User: The target is an antitoxin Xre/MbcA/ParS-like toxin-binding domain-containing protein from Actinomycetota.

Target sequence: MAATQTLQEPREYRALVDRIRDSALTTAELAQVTGVKDRQVQHWSSGTHRPQGQTRDRLLEVAYIVEQLSDVYSREGVDIWLHGRNRGLDGRRPIDLLRAGDFETVLYAVERLRSGAA

Starting minibinder: SLSDKEVVEILKSLIKKFKESNDKEEKEELVKEIKETLNANPIRPRLFRKFMIVFIELKISVEQQ

The predicted pose of the binder on its target:
Amino acid sequence: MAATQTLQEPREYRALVDRIRDSALTTAELAQVTGVKDRQVQHWSSGTHRPQGQTRDRLLEVAYIVEQLSDVYSREGVDIWLHGRNRGLDGRRPIDLLRAGDFETVLYAVERLRSGAA
Amino acid sequence: SLSDKEVVEILKSLIKKFKESNDKEEKEELVKEIKETLNANPIRPRLFRKFMIVFIELKISVEQQ
Repeated sequence: MAATQTLQEPREYRALVDRIRDSALTTAELAQVTGVKDRQVQHWSSGTHRPQGQTRDRLLEVAYIVEQLSDVYSREGVDIWLHGRNRGLDGRRPIDLLRAGDFETVLYAVERLRSGAA
Repeated sequence: SLSDKEVVEILKSLIKKFKESNDKEEKEELVKEIKETLNANPIRPRLFRKFMIVFIELKISVEQQ
């Protein structure tokens, strides 16, 4: 599977981070999900630094979750869904699962939601 | 339903067309087709994760043009 050569410049991540922060996660939440300090997220937002390695992968996973939710919900709806307790998750909040690194469980819940919306 | 191999070949073809294109609108449509292919065709988690990351990379790339 060939990897692309795209998304290499720090400024490309600024727009991605800003989109996530506008609709889904606070700076502190994004820092927790990606495993960095708040200041690092601010550096990504400034366009002067980029995430690397596993931190980068985590950021892109969050971006995908937000992308999939945005097919179903408005910006405010995405925020509400991520922060609300969810019966299919045994009363847990999706944001708490993301903090714990459980991308797959959140993705599965999003896919169930999208199947019902169709 | 499509096998994992069949889905991977479709995704590779779309990615190749994206890389060969010089037209922003065509690239935007190809990114949309990649997303739709992933949405419609469950594949093994390891393969899914690889192509999901590629999708995000290409989407952001075209938005920055």

Every structure and binding outcome here is computed, and none comes from an experiment.

What happens on changing the binder's leucine 47 to isoleucine and glutamine 64 to lysine?

Advisor: This variant is computed to be unfavorable. Position 47 makes no lasting contact in either form. Lys64 adds a salt bridge to the target's Glu12, which the glutamine only rested against, but the binder's Phe48 and Met52 lose touch with target Leu107 and Phe103, respectively. Those losses may outweigh the new charge pair, though neither mutation can be blamed individually. The starting design remains the baseline.

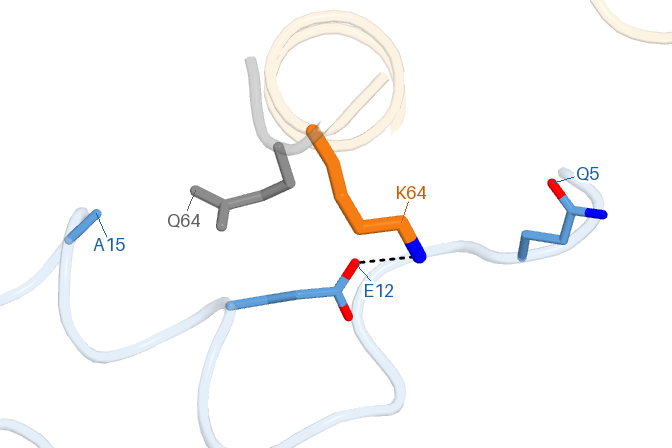
Glutamine 64 to lysine near target Gln5, Glu12 and Ala15, with the old side chain gray, the new one orange and target residues blue. Here and below, any dashes link polar atoms that lie close in one sampled model; a bond that most other predictions lack is treated as absent in the text.

User: What about isoleucine 56 to valine?

Advisor: The mutation is computed to be unfavorable. Ile56, in the binder's third helix, lies against the target's Ala63 and Tyr64. Valine, one carbon smaller, keeps Tyr64 and trades Ala63 for target Leu60, perhaps fitting this nonpolar patch less well in this design.

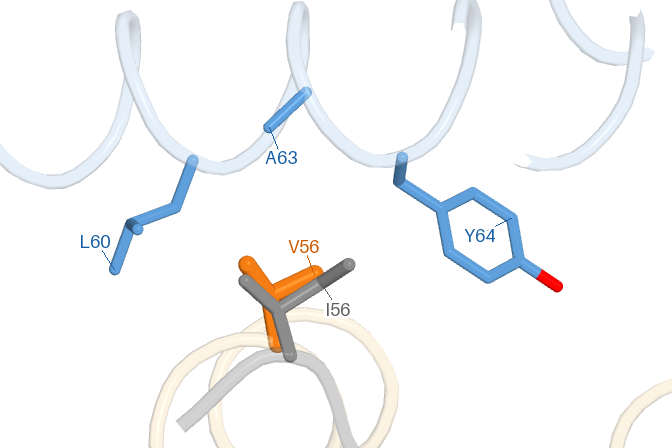
Isoleucine 56 to valine, with target Leu60, Ala63 and Tyr64.

User: And leucine 58 to asparagine with glutamate 63 to lysine?

Advisor: Together they are computed to be strongly unfavorable, and the binder has no reliable predicted placement. In the baseline, Leu58 grazes the target's Thr6, and Glu63 forms a salt bridge with the target's Arg19. A lysine could repel that arginine, while asparagine suits a helix less well than leucine, so either mutation could be responsible.

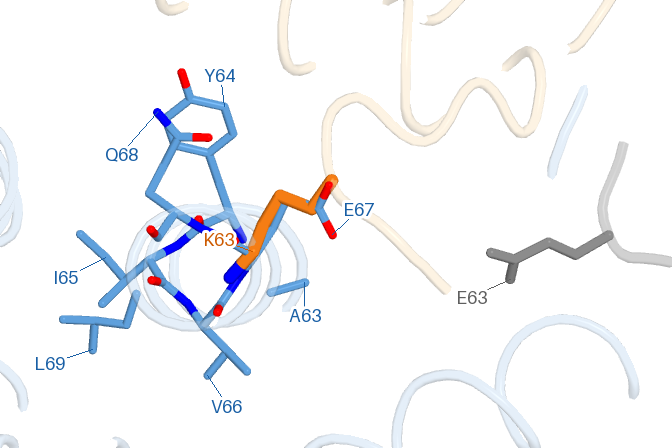
Glutamate 63 to lysine, overlaid on the baseline's pose, with target residues Ala63 through Leu69.

User: How does serine 61 to lysine fare?

Advisor: It is computed to be strongly favorable and becomes the baseline. Serine has no stable contact, whereas lysine reaches the target's Glu12 for a salt bridge, lies along target Thr6 and hydrogen bonds to its backbone. The binder's Glu57 also gains contact and a backbone hydrogen bond with Thr6, and its Ile53 meets target Leu60. The long, positive side chain seems to help secure the target's N-terminal loop.

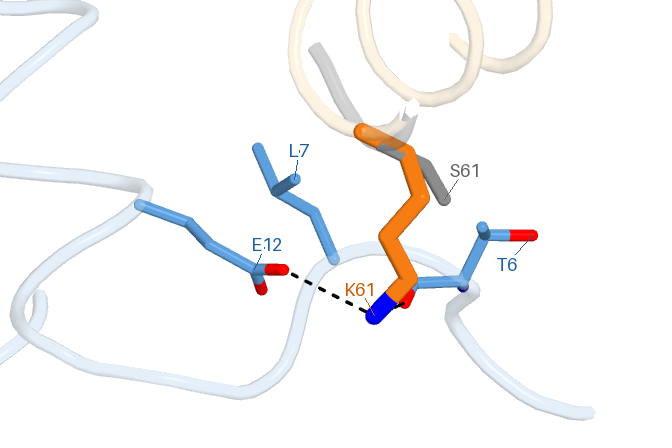
Serine 61 to lysine, with target Thr6, Leu7 and Glu12.

User: What do lysine 50 to leucine and lysine 59 to leucine do?

Advisor: The pair is computed to be favorable, so both carry forward. Position 50 loses only a faint contact with the target's Met1. Lys59 has a salt bridge to target Glu67 but sits close to the similarly charged target Arg19; leucine gives up the bridge and rests against the arginine. Binder Ile56 also takes over from Ile53 in touching target Leu60. Relief of repulsion is a plausible cause, although neither mutation is tested alone.

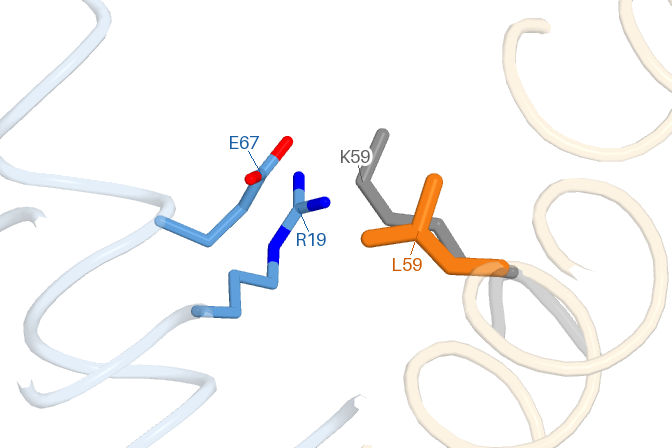
Lysine 59 to leucine, with target Arg19 and Glu67.

User: What about the binder's isoleucine 60 to leucine?

Advisor: That is computed to be strongly unfavorable. Ile60 nestles against the target's Leu7, Glu12 and Leu16, and the new side chain keeps only the leucines. Binder Leu59 also leaves target Arg19, and binder Lys35 fits less closely against target Glu67. Since the two amino acids are isomers, the site probably cares about where the side chain branches.

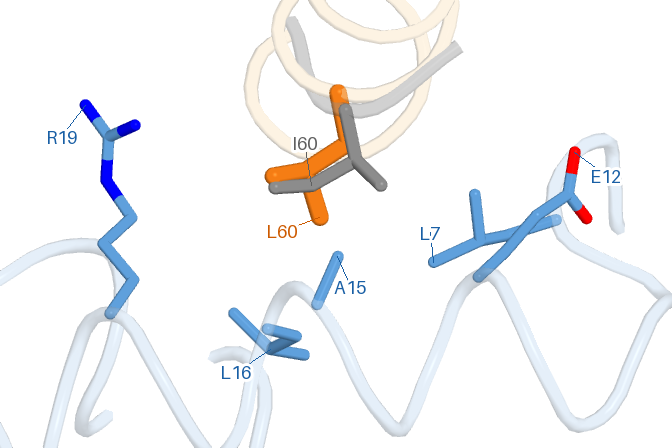
Isoleucine 60 to leucine, with target Leu7, Glu12, Ala15, Leu16 and Arg19.

User: And asparagine 39 to methionine?

Advisor: This mutation is computed to be unfavorable. Asn39, in the binder's second helix, hydrogen bonds to the target's Gln68. Methionine drops that bond and leans on target Arg114. Binder Ile53 regains target Leu60, while binder Lys35 loosens against target Glu67. The added nonpolar contact apparently fails to replace the hydrogen bond.

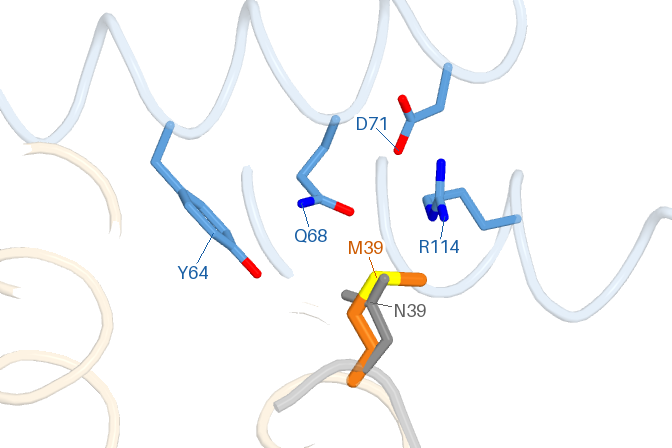
Asparagine 39 to methionine, with target Tyr64, Gln68, Asp71 and Arg114.

User: What comes of combining lysine 35 to leucine, glutamate 57 to isoleucine and leucine 58 to isoleucine?

Advisor: The combination is computed to be strongly unfavorable, leaving no trustworthy model of the complex. In the baseline, Lys35 forms salt bridges with the target's Glu67 and Asp71. Glu57 pairs with target Arg56 and hydrogen bonds to the backbone of target Thr6 and Leu7, while Leu58 touches Thr6. Nonpolar side chains cannot make those polar links, a likely explanation, though the mutations' separate shares are unknown.

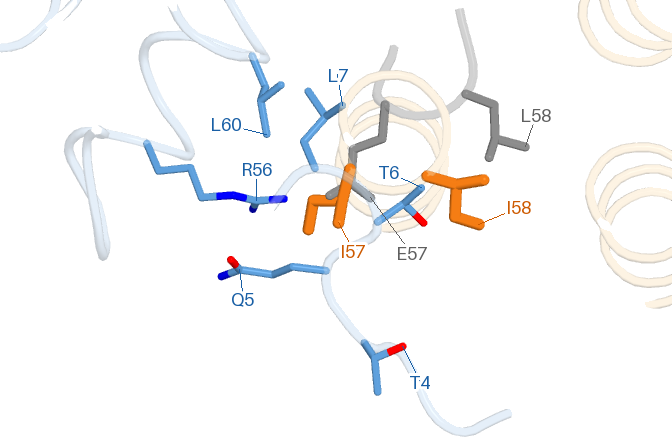
Glutamate 57 to isoleucine and leucine 58 to isoleucine, overlaid on the baseline's pose, with target Thr6, Leu7 and Arg56.

User: How about isoleucine 53 to arginine?

Advisor: Arginine is computed to be favorable and joins the baseline. Ile53 only brushes the target's Arg56, Asp57 and Leu60. Arg53 lies along Leu60 and forms salt bridges with target Asp57 and Glu61, so its hydrocarbon stem and charged tip both appear well matched. Nearby contacts shift: binder Arg49 gives up Asp57 and, along with binder Met52, replaces Phe48 against target Leu107.

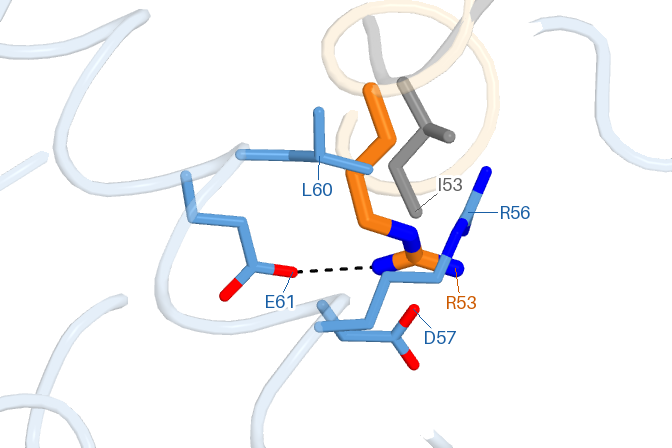
Isoleucine 53 to arginine, with target Arg56, Asp57, Leu60 and Glu61.

User: What does lysine 61 to threonine do?

Advisor: The variant is computed to be unfavorable. Lys61 runs along the target's Thr6 and Leu7 and pairs with target Glu12, while threonine makes only glancing contact with them. Like the original serine, it is probably too short, and it has no charge to offer the glutamate.

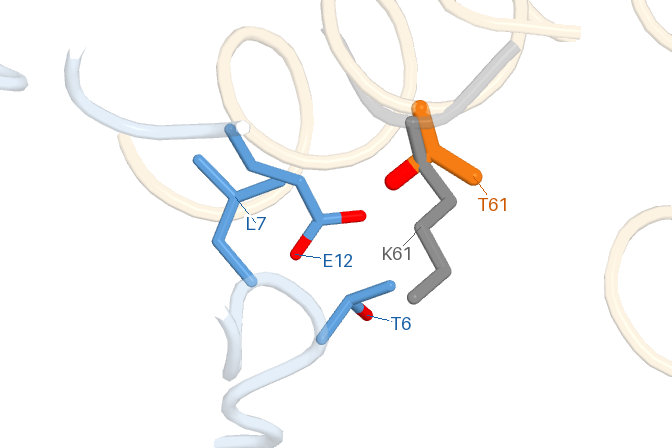
Lysine 61 to threonine, with target Thr6, Leu7 and Glu12.

User: And glutamate 57 to lysine?

Advisor: This charge reversal is computed to be strongly unfavorable. Lysine still touches the target's Leu7 and Leu60, but the salt bridge with target Arg56 gives way to a meeting of like charges. The hydrogen bonds to the backbone of target Thr6 and Leu7 vanish, and binder Leu58 loses Thr6. The site appears to need a negative group that accepts hydrogen bonds.

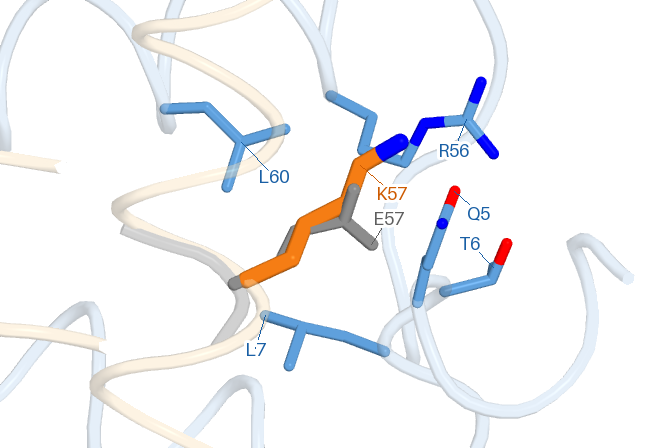
Glutamate 57 to lysine, with target Gln5, Thr6, Leu7, Arg56 and Leu60.

User: What about serine 3 to threonine, phenylalanine 48 to alanine and phenylalanine 55 to leucine?

Advisor: This set is computed to be favorable, and all three enter the baseline. Position 3, in a binder loop, has no persistent target contact either way. Ala48 loses the phenylalanine's contact with the target's Tyr64, Leu55 keeps Tyr64 but loses target Glu67, and binder Met52 leaves target Glu61. These losses do not explain the gain, but they suggest that neither aromatic ring is essential.

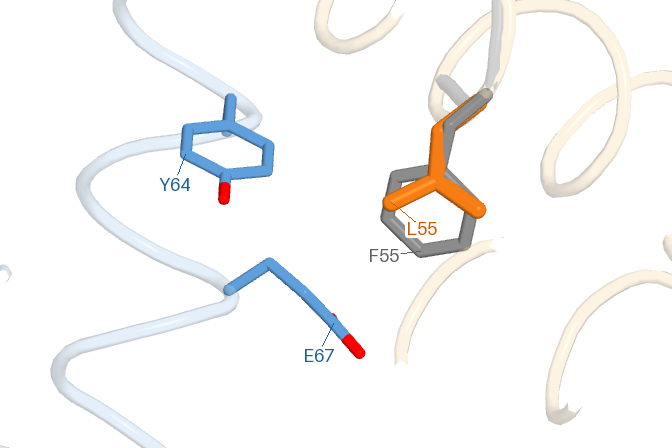
Phenylalanine 55 to leucine, with target Tyr64 and Glu67.

User: What does isoleucine 56 to valine do on this baseline?

Advisor: Here it is computed to be roughly neutral, and Ile56 stays. Valine retains the isoleucine's contacts with the target's Leu60, Ala63 and Tyr64, although binder Leu59 slips off target Arg19. Earlier, the same mutation lost Ala63, so its cost seems to depend on the surrounding residues.

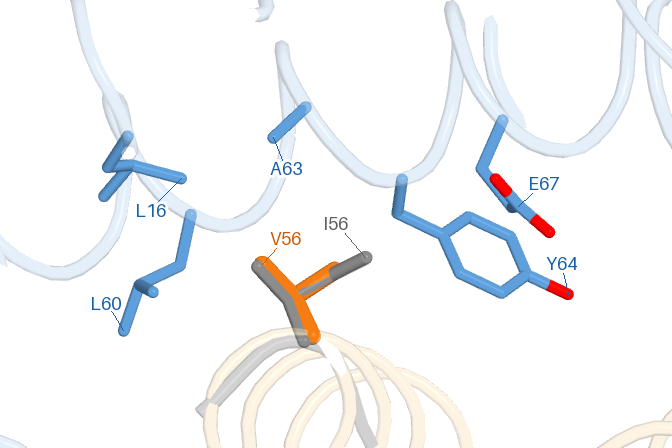
Isoleucine 56 to valine, with target Leu16, Leu60, Ala63, Tyr64 and Glu67.

User: How do arginine 49 to glutamate and arginine 53 to isoleucine fare?

Advisor: They are computed to be strongly unfavorable as a pair. Arg49 has a salt bridge to the target's Glu61 and touches target Leu107; glutamate loses those interactions and puts a negative charge beside Glu61. Ile53 still covers target Asp57, Leu60 and Glu61 but cannot form salt bridges. Undoing the earlier gain at position 53 probably explains part of the drop, and repulsion may add to it.

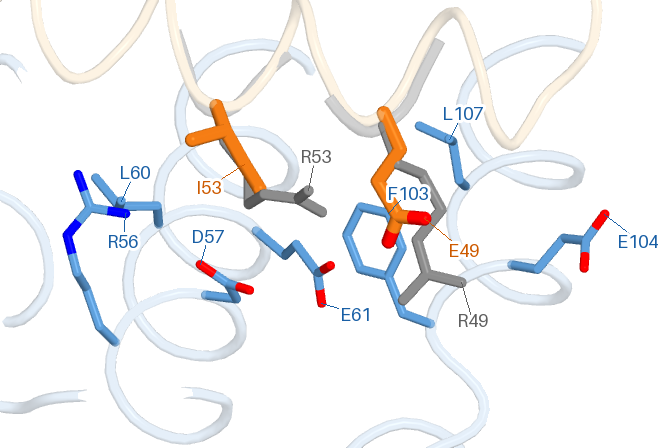
Arginine 49 to glutamate and arginine 53 to isoleucine, with target Asp57, Leu60, Glu61 and Leu107.

User: And isoleucine 56 to leucine?

Advisor: Leucine is computed to be strongly unfavorable. It keeps the target's Ala63 and Tyr64 but swaps target Leu60 for Leu16. Although binder Gln64 gains target Glu12, the binder's Asn39, Arg49 and Met52 lose their links to target Gln68, Glu61 and Leu107, respectively. Isoleucine and valine both branch next to the backbone, and leucine's more distant branch may unsettle the whole fit.

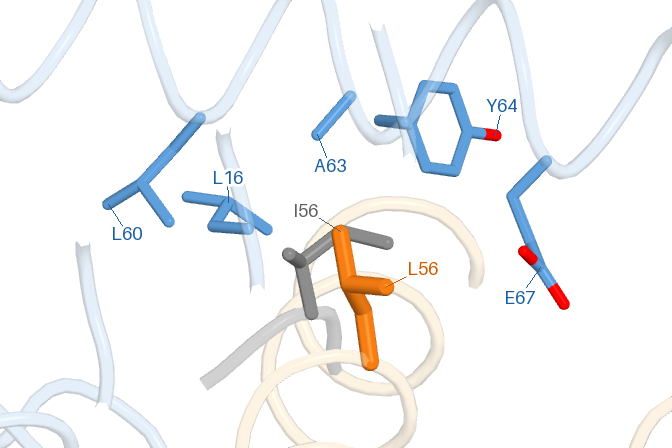
Isoleucine 56 to leucine, with target Leu16, Leu60, Ala63 and Tyr64.

User: What happens with proline 42 to histidine and glutamate 57 to tryptophan?

Advisor: The result is computed to be strongly unfavorable. Loop position 42 only skims the target's Glu111 in either form. Tryptophan lies against target Gln5, Thr6 and Leu7 but lacks the glutamate's backbone hydrogen bonds and its salt bridge to target Arg56. Binder Leu58 and Lys61 also lose Thr6. Given the result with lysine, position 57 is the likelier cause, though histidine may contribute.

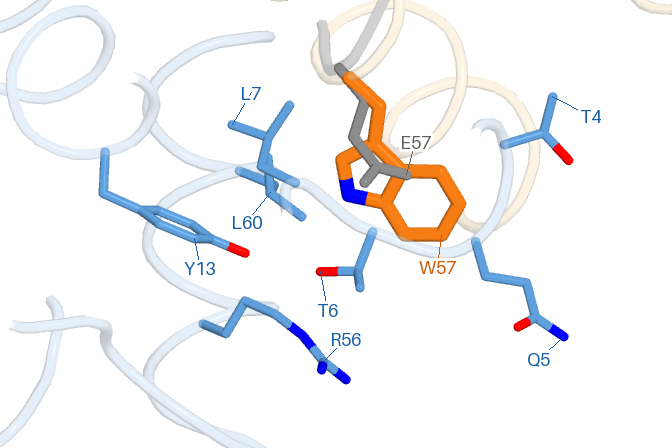
Glutamate 57 to tryptophan, with target Gln5, Thr6, Leu7, Arg56 and Leu60.

User: How about asparagine 39 to aspartate?

Advisor: The mutation is computed to be about neutral and is not kept. Aspartate preserves the hydrogen bond to the target's Gln68 and adds a salt bridge with target Arg114, but sits near the negative target Asp71. Binder Lys35 exchanges its salt bridge with target Glu67 for a hydrogen bond to Gln68. The gains and costs seem to cancel.

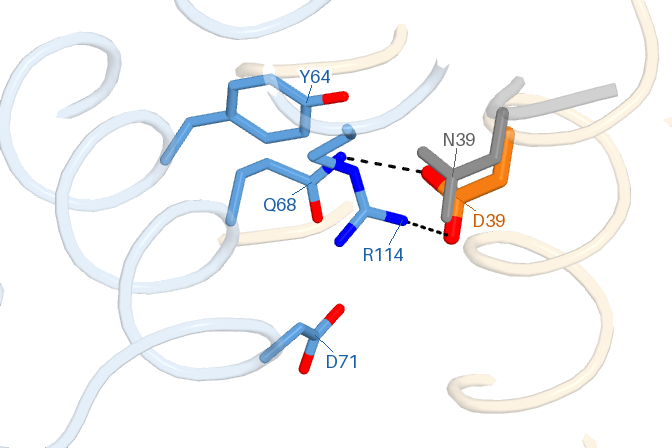
Asparagine 39 to aspartate, with target Tyr64, Gln68, Asp71 and Arg114.

User: And leucine 55 to proline with glutamine 64 to serine?

Advisor: This variant is computed to be strongly unfavorable. Position 55 loses the target's Tyr64, while binder position 64 trades contact with target Ala15 for a backbone hydrogen bond with target Arg11. Binder Arg53 fits less closely against target Asp57 and Glu61 and approaches the positive target Arg56. Proline tends to disrupt helices and may distort this one, though serine's role cannot be separated.

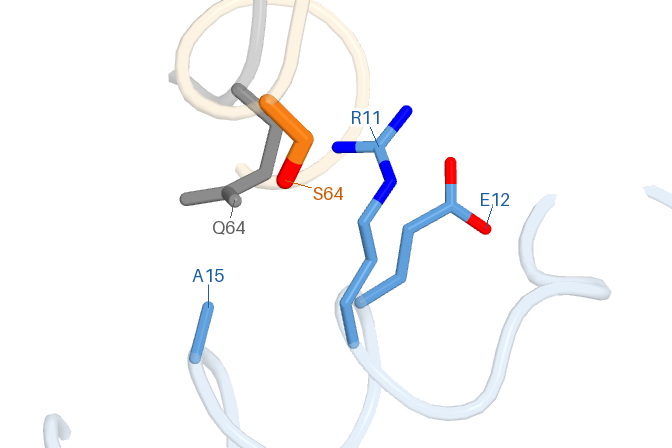
Glutamine 64 to serine, with target Arg11, Glu12 and Ala15.

User: What about methionine 52 to leucine, leucine 55 to phenylalanine and lysine 61 to leucine?

Advisor: Together these are computed to be unfavorable. Leu52 keeps the target's Tyr64 and swaps target Leu107 for Glu61 and Phe103, while Phe55 touches Tyr64 just as leucine does. Leu61 meets target Gln5 and Leu7 but loses Thr6 and the salt bridge to target Glu12. That loss fits the results with serine and threonine, although the other mutations may matter too.

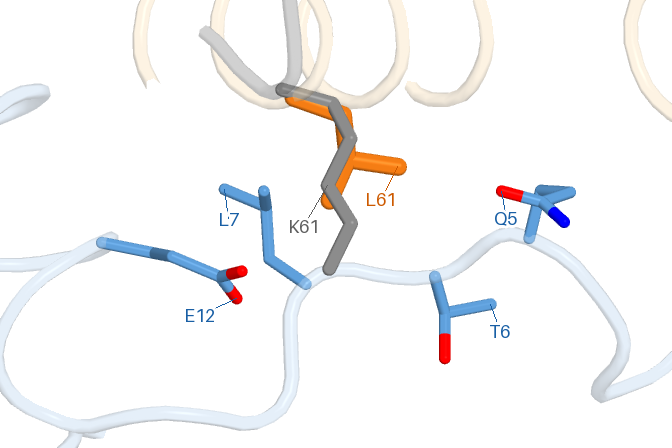
Lysine 61 to leucine, with target Gln5, Thr6, Leu7 and Glu12.

User: Which design comes out best, and what does this target want from a binder?

Advisor: The best is the baseline carrying Thr3, Ala48, Leu50, Arg53, Leu55, Leu59 and Lys61. It is computed to be far more favorable than the start, with a confidently predicted interface.

Its sequence: SLTDKEVVEILKSLIKKFKESNDKEEKEELVKEIKETLNANPIRPRLARLFMRVLIELLIKVEQQ

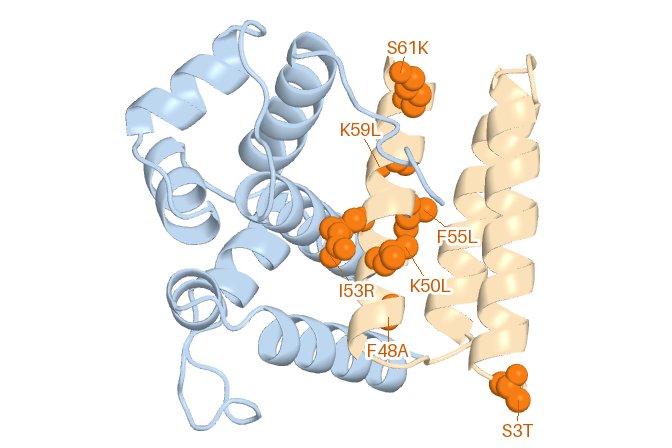
The whole final complex, with the target pale blue, the binder pale orange and side chains that differ from the start as orange spheres.

The predictions favor an interface carried mainly by the binder's third helix. Its nonpolar center has Ile56 against target Leu60, Ala63 and Tyr64, and Ile60 against target Leu7 and Leu16. Binder Met52 and Leu55 also cover Tyr64.

Around that center, they favor matched charges on the binder: Glu57 for target Arg56 and the N-terminal loop's backbone, a long, positive Lys61 for target Glu12, and Arg53 for target Asp57 and Glu61. With less direct evidence, they support binder Arg49 near target Glu61, binder Glu63 and an uncharged position 59 near target Arg19, and binder Lys35 near target Glu67 and Asp71. Binder position 39 suits a small polar side chain that hydrogen bonds to target Gln68.

The predictions argue against leucine at binder positions 56 and 60, losing the glutamate at 57, and short, uncharged side chains at 61. Like charges facing each other and proline within the third helix are probably also best avoided.